Side-chain swaps in a minibinder against a DUF1048 protein

The target is a DUF1048 domain-containing protein from Lactobacillaceae, possibly just one domain of the full protein. Its site is mostly helical, with a glutamate-rich stretch beside a hydrophobic patch that has polar edges.

Target sequence: MENFFKKIIGDKKEYKAFKKQAAELPSPYKETFEALEKYMWNFAKGDGFLKVQQEMLEIFQENAEEQVPVKNIIGDDPVKFCDDIMSQYPDDLWLITSQNKLRNQIKTLI

Starting 64-residue minibinder: SPLARRLGQMALFARNRGVPPAEAEEIYQQARRRVRREAAPEFGDRPVGILFAFREIVKERQAQ

Every structure here is computed, and each change in binding reflects how a model rates the variant's interface, with nothing measured.

At the start, the binder's first helix lies against target E66 and N72 through G75, while a binder loop runs past target S87 and Q88. The third helix sets V48 and F52 on the hydrophobic patch and points R55 and K59 at the glutamates. Each candidate carries swaps in the template, meaning the best binder so far, initially the starting design.

Candidate 1 is R46→Y + R55→N. R46 hydrogen-bonds to target S87, and R55 forms salt bridges with target E55, E58 and E62 while resting on I59. The result is a large predicted loss, with no reliable placement of the binder. Short, neutral asparagine probably cannot replace arginine among those acids, though either swap could contribute.

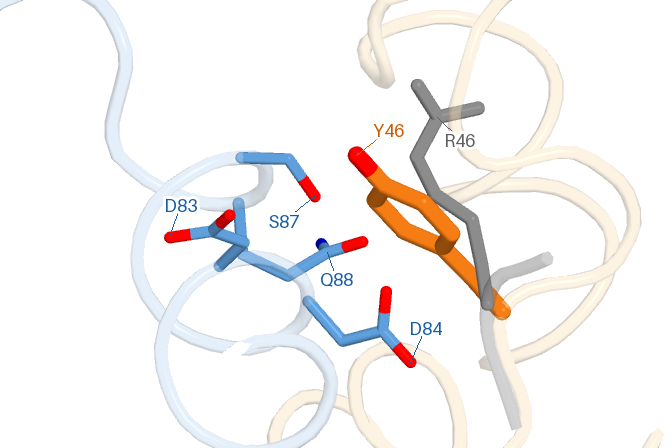
R46→Y, overlaid on the template's pose near target D83, D84, S87 and Q88, with the old side chain gray, the new one orange and target residues blue. In every panel, a dashed line is a polar contact in that particular model; the text follows the consensus of the predictions, so the two can differ.

Candidate 2 is N16→R + G49→Y. N16 only grazes target E62, as G49 does target Q88. The pair is computed to be favorable and becomes the template. R16 lies against target E62 and forms salt bridges with E65 and E66, while Y49 hydrogen-bonds to target S87 and contacts Q88. Both longer side chains appear to reach underused surface, so the credit cannot be divided.

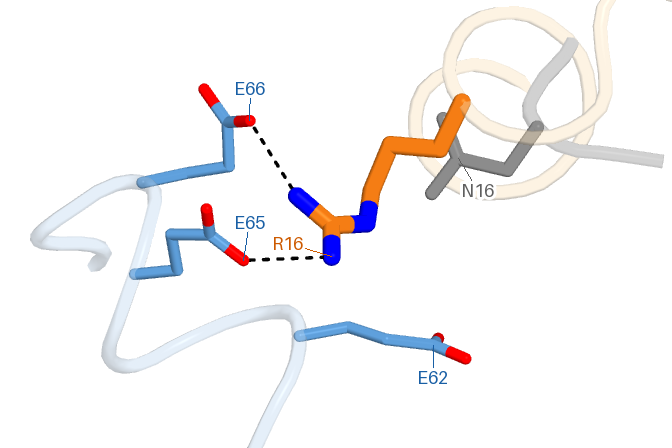
N16→R beside target E62, E65 and E66.

Candidate 3 is F13→H + R46→N. In this template F13 rests on target E62, and R46 makes a salt bridge with target D84. The modelled interface deteriorates. H13 adds a hydrogen bond to target E62, but N46 hardly reaches target D84 or S87, a loss of contact that may outweigh the new bond.

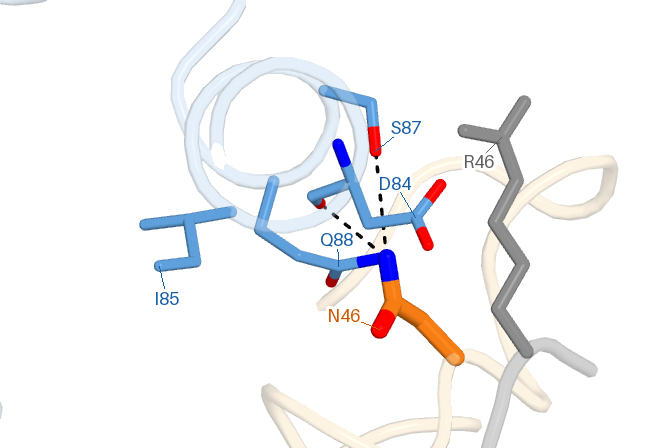
R46→N with target D84, I85, S87 and Q88.

Candidate 4 is R6→H + L51→A. R6 hydrogen-bonds to the backbone of target I73 and leans on F81, while L51 just brushes target I59. This is a predicted loss. Neither new residue keeps a stable contact, although binder R5 and Q9 gain hydrogen bonds to the target. The contacts alone do not settle the cause.

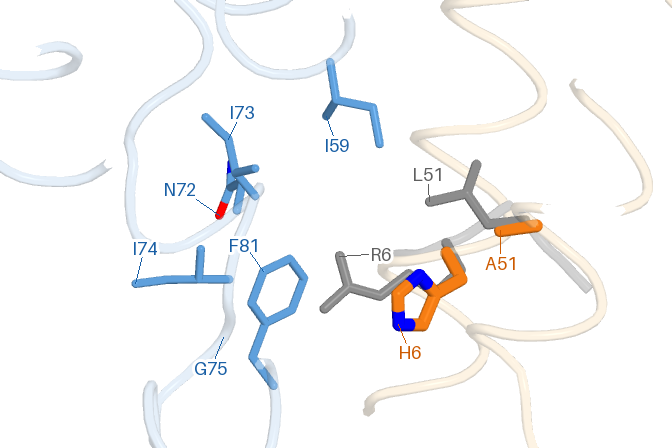
R6→H + L51→A with target I59, I73 and F81.

Candidate 5 is Q9→Y + L12→I. Q9 sits loosely among target I59, N63, N72 and I73, and L12 lies against target E66. The modelled interface deteriorates sharply, leaving no dependable pose. Tyrosine may be too bulky for that space, and beta-branched isoleucine generally suits a helix less well than leucine.

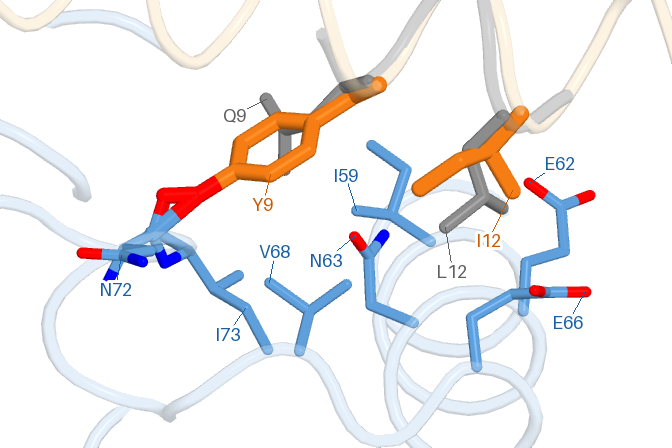
Q9→Y + L12→I among target I59, N63, E66, N72 and I73.

Candidate 6, Q9→H + R15→H, changes the same glutamine along with the arginine that pairs with target E66. It is computed to be strongly unfavorable, and the binder's position becomes uncertain. Shorter and mostly neutral, histidine would probably lose the salt bridge, and a ring may fit poorly at position 9.

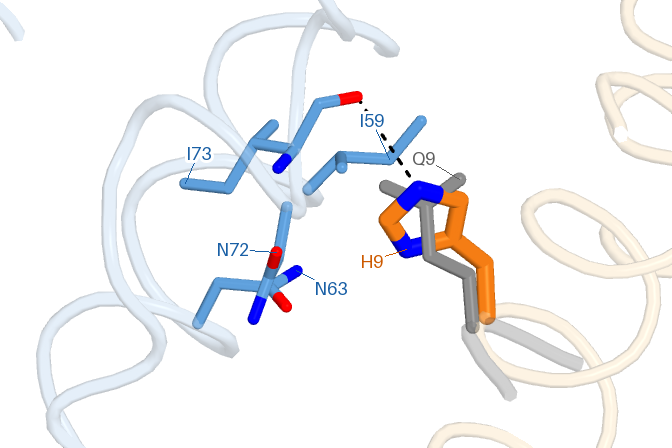
Q9→H near target I59, N63, N72 and I73.

Candidate 7 is F52→M + R55→H. F52 contacts target E55, I59, I85 and Q88, next to where R55 engages the glutamate cluster. A large predicted loss follows, without a trustworthy complex. Removing a broad aromatic face and a positive charge together plausibly weakens both the hydrophobic and the ionic side of the site.

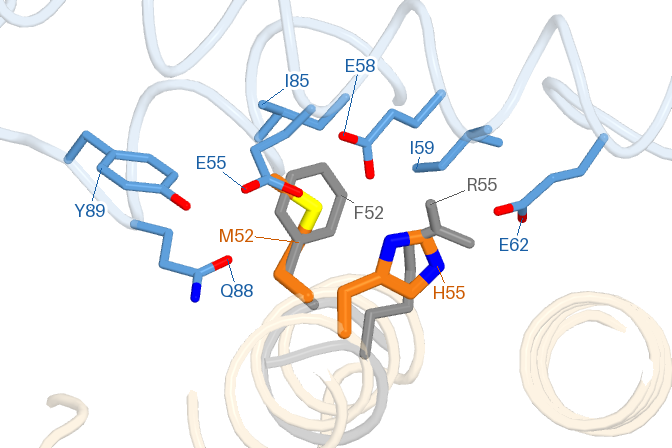
F52→M + R55→H facing target E55, E58, I59, E62 and I85.

Candidate 8 is R15→Y + K59→S. R15 pairs with target E66, and K59 with target E55 and E58. The combination is computed to be very unfavorable, and no clear binding mode emerges. Both replacements are neutral, so the likely cost is lost charge pairing at either end of the acidic stretch.

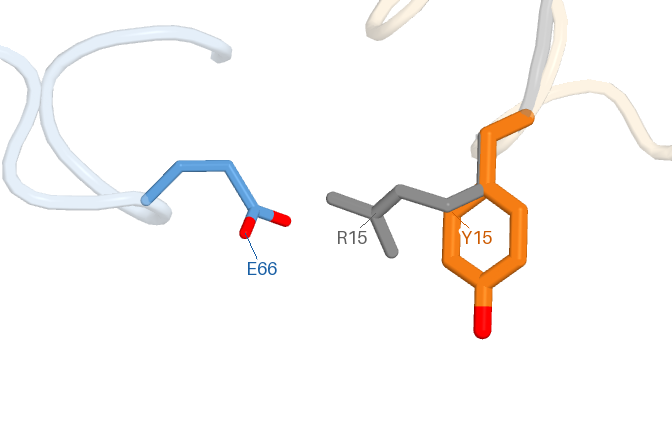
R15→Y by target E66, overlaid on the template's pose.

Candidate 9 is L12→D + L51→D. L12 rests on target E66, while L51 has only a glancing contact with target I59. The predicted loss is large, and the model cannot place the binder with confidence. Aspartate is a poor helix former, and at position 12 it would probably also repel target E66.

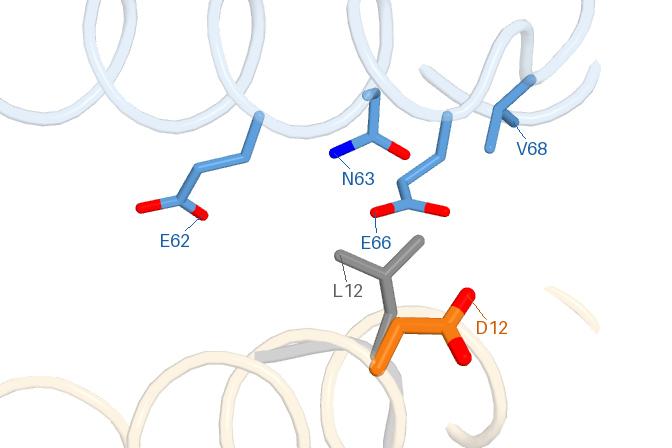
L12→D near target E62, N63, E66 and V68, overlaid on the template's pose.

Candidate 10 is R16→T + R55→M. R16 pairs with target E65 and E66, and R55 with target E55, E58 and E62. The modelled interface deteriorates severely, with no convincing pose. Methionine can mimic arginine's greasy stem but not its charged tip, and threonine is also neutral, so missing salt bridges are a reasonable explanation.

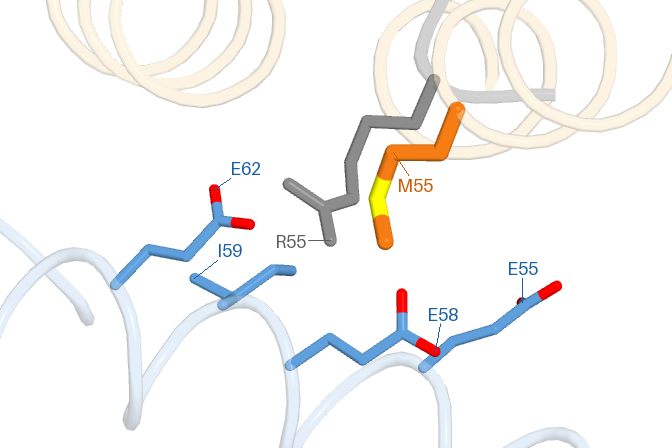
R55→M against target E55, E58, I59 and E62.

Candidate 11 is R17→Y + R46→Y. R17 scarcely meets target E58, whereas R46 packs and pairs with target D84. This brings a large predicted loss and an unresolved placement. Tyrosine may fit badly at position 46, and R17 may supply longer-range attraction to the acidic surface.

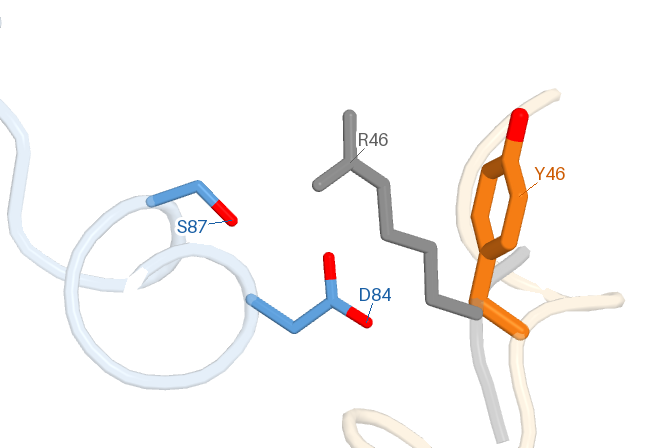
R46→Y near target D84 and S87, overlaid on the template's pose.

Candidate 12 is R46→Y + Y49→L. R46 again starts on target D84, and Y49 hydrogen-bonds to target S87 while touching Q88. The pair is computed to be unfavorable. Y46 finds no lasting partner, and L49 keeps only the contact with target Q88. Giving up the polar interactions along this edge is the probable cost.

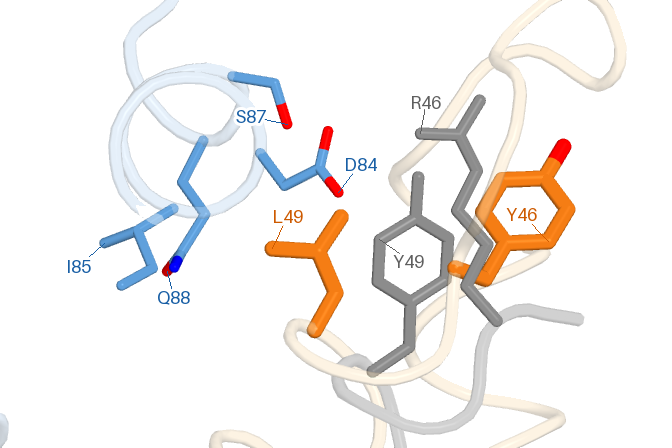
R46→Y + Y49→L with target D84, I85, S87 and Q88.

Candidate 13 is F43→Y + R55→H. F43, in the loop, leans on target S87, and R55 sits in the glutamate cluster. The predicted loss is again large, with no credible pose. Histidine at 55 is the likelier cause, given the other replacements there, but the tyrosine is not tested alone.

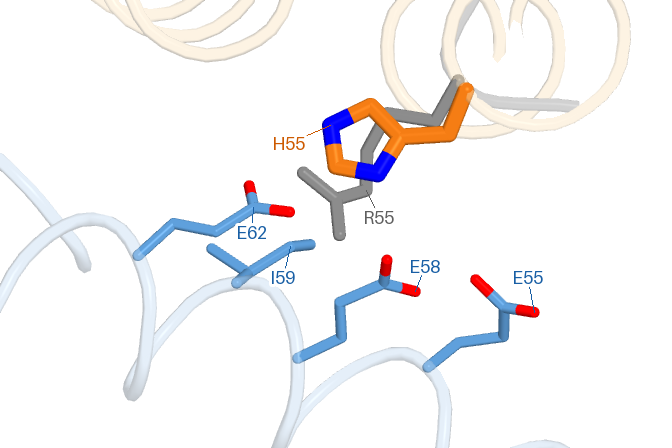
R55→H beside target E55, E58, I59 and E62.

Candidate 14 is R55→E + K59→T. Both original residues form salt bridges with target E55 and E58, and R55 also reaches target E62. The modelled interface deteriorates drastically, and the binder has no settled position. Removing these positive charges and putting an acid among acids probably turns local attraction into repulsion.

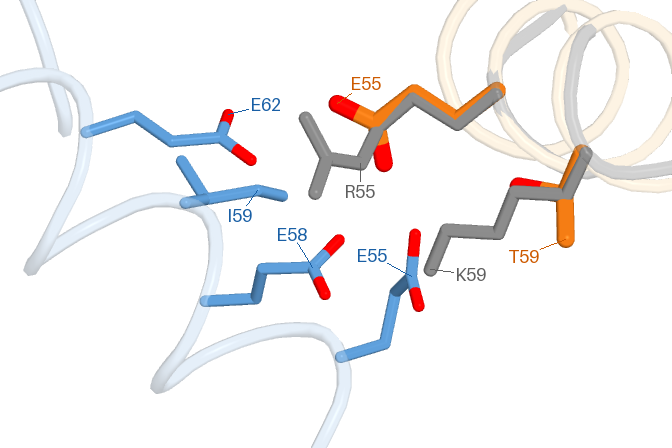
R55→E + K59→T facing target E55, E58, I59 and E62, overlaid on the template's pose.

Candidate 15 is R6→M + F43→H. R6 touches target F81 and bonds to the backbone of target I73, while F43 rests on target S87. The result is a large predicted gain, and both swaps enter the template. H43 keeps the contact with target S87, and M6 only skims target I73. Binder R5 now bonds to that backbone and packs against target I73 and I74. Methionine may let R5 settle closer, but a similar shift accompanies the loss in candidate 4, so the contacts do not fully explain the gain.

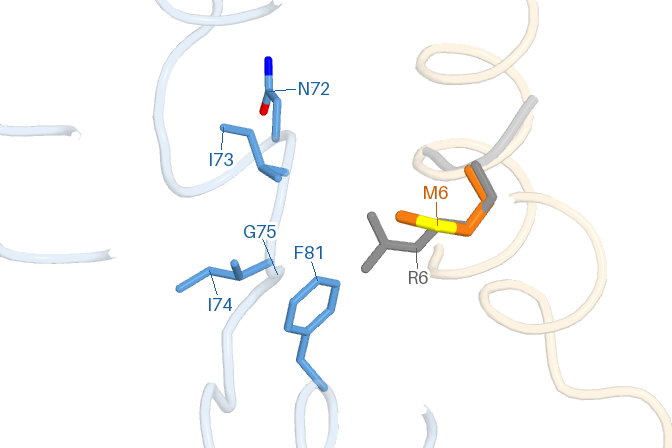
R6→M near target N72, I73, I74, G75 and F81.

Candidate 16 is R5→S + Q9→Y. R5 lies along target N72 through G75 with its backbone bond to I73, and Q9 now hydrogen-bonds to target N63 and the backbone of N72. This is computed to be highly unfavorable, with no reliable complex. Serine is probably too short to cover that stretch, and tyrosine may again crowd position 9.

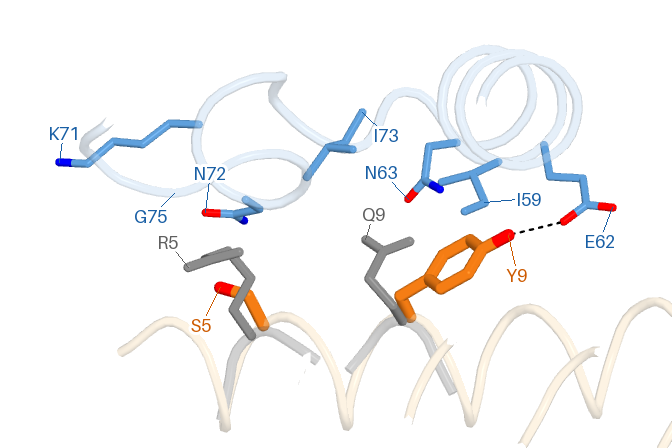
R5→S + Q9→Y among target N63, N72, I73 and G75.

Candidate 17 is R46→H + Y49→S. R46 holds its salt bridge to target D84, and Y49 bonds to target S87 and touches Q88. The modelled interface improves, and both swaps are kept. H46 still packs against target D84. S49 hydrogen-bonds with that aspartate through side-chain and backbone atoms while still touching target Q88, and binder V48 regains contact with target F81. A small serine may let the third helix sit closer, making up for the lost salt bridge.

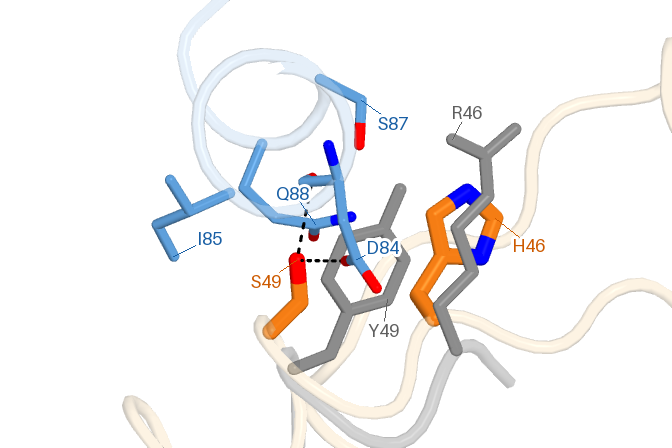
R46→H + Y49→S with target D84, I85, S87 and Q88.

Candidate 17 is the best design overall, a large predicted gain over the start. It carries R6→M + N16→R + F43→H + R46→H + G49→S.

Final sequence: SPLARMLGQMALFARRRGVPPAEAEEIYQQARRRVRREAAPEHGDHPVSILFAFREIVKERQAQ

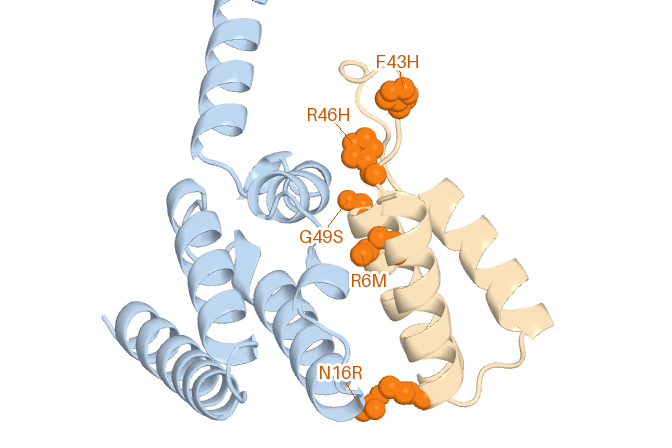
The whole final complex, with the target pale blue, the binder pale orange and side chains that differ from the start as orange spheres.

Since the swaps all come in pairs, preferences at single positions are inferences. The predictions most consistently favor long, positive side chains facing the glutamates: binder R55 and K59 toward target E55 and E58, with R55 also reaching target E62, and binder R15 and R16 around target E66. Beside these, the favored designs keep binder V48 and F52 on the hydrophobic patch, L12 and F13 against the glutamate side chains, R5 along the backbone near target I73, and a slender, polar Q9 by target N63.

At the edges, the predictions favor methionine at binder position 6 together with histidine at 43, and histidine at 46 together with a small hydrogen-bonding serine at 49, both touching target D84. They disfavor designs that neutralize or reverse the charges facing the glutamates, put acids at 12 and 51, place a ring at 9, or use tyrosine or asparagine at 46.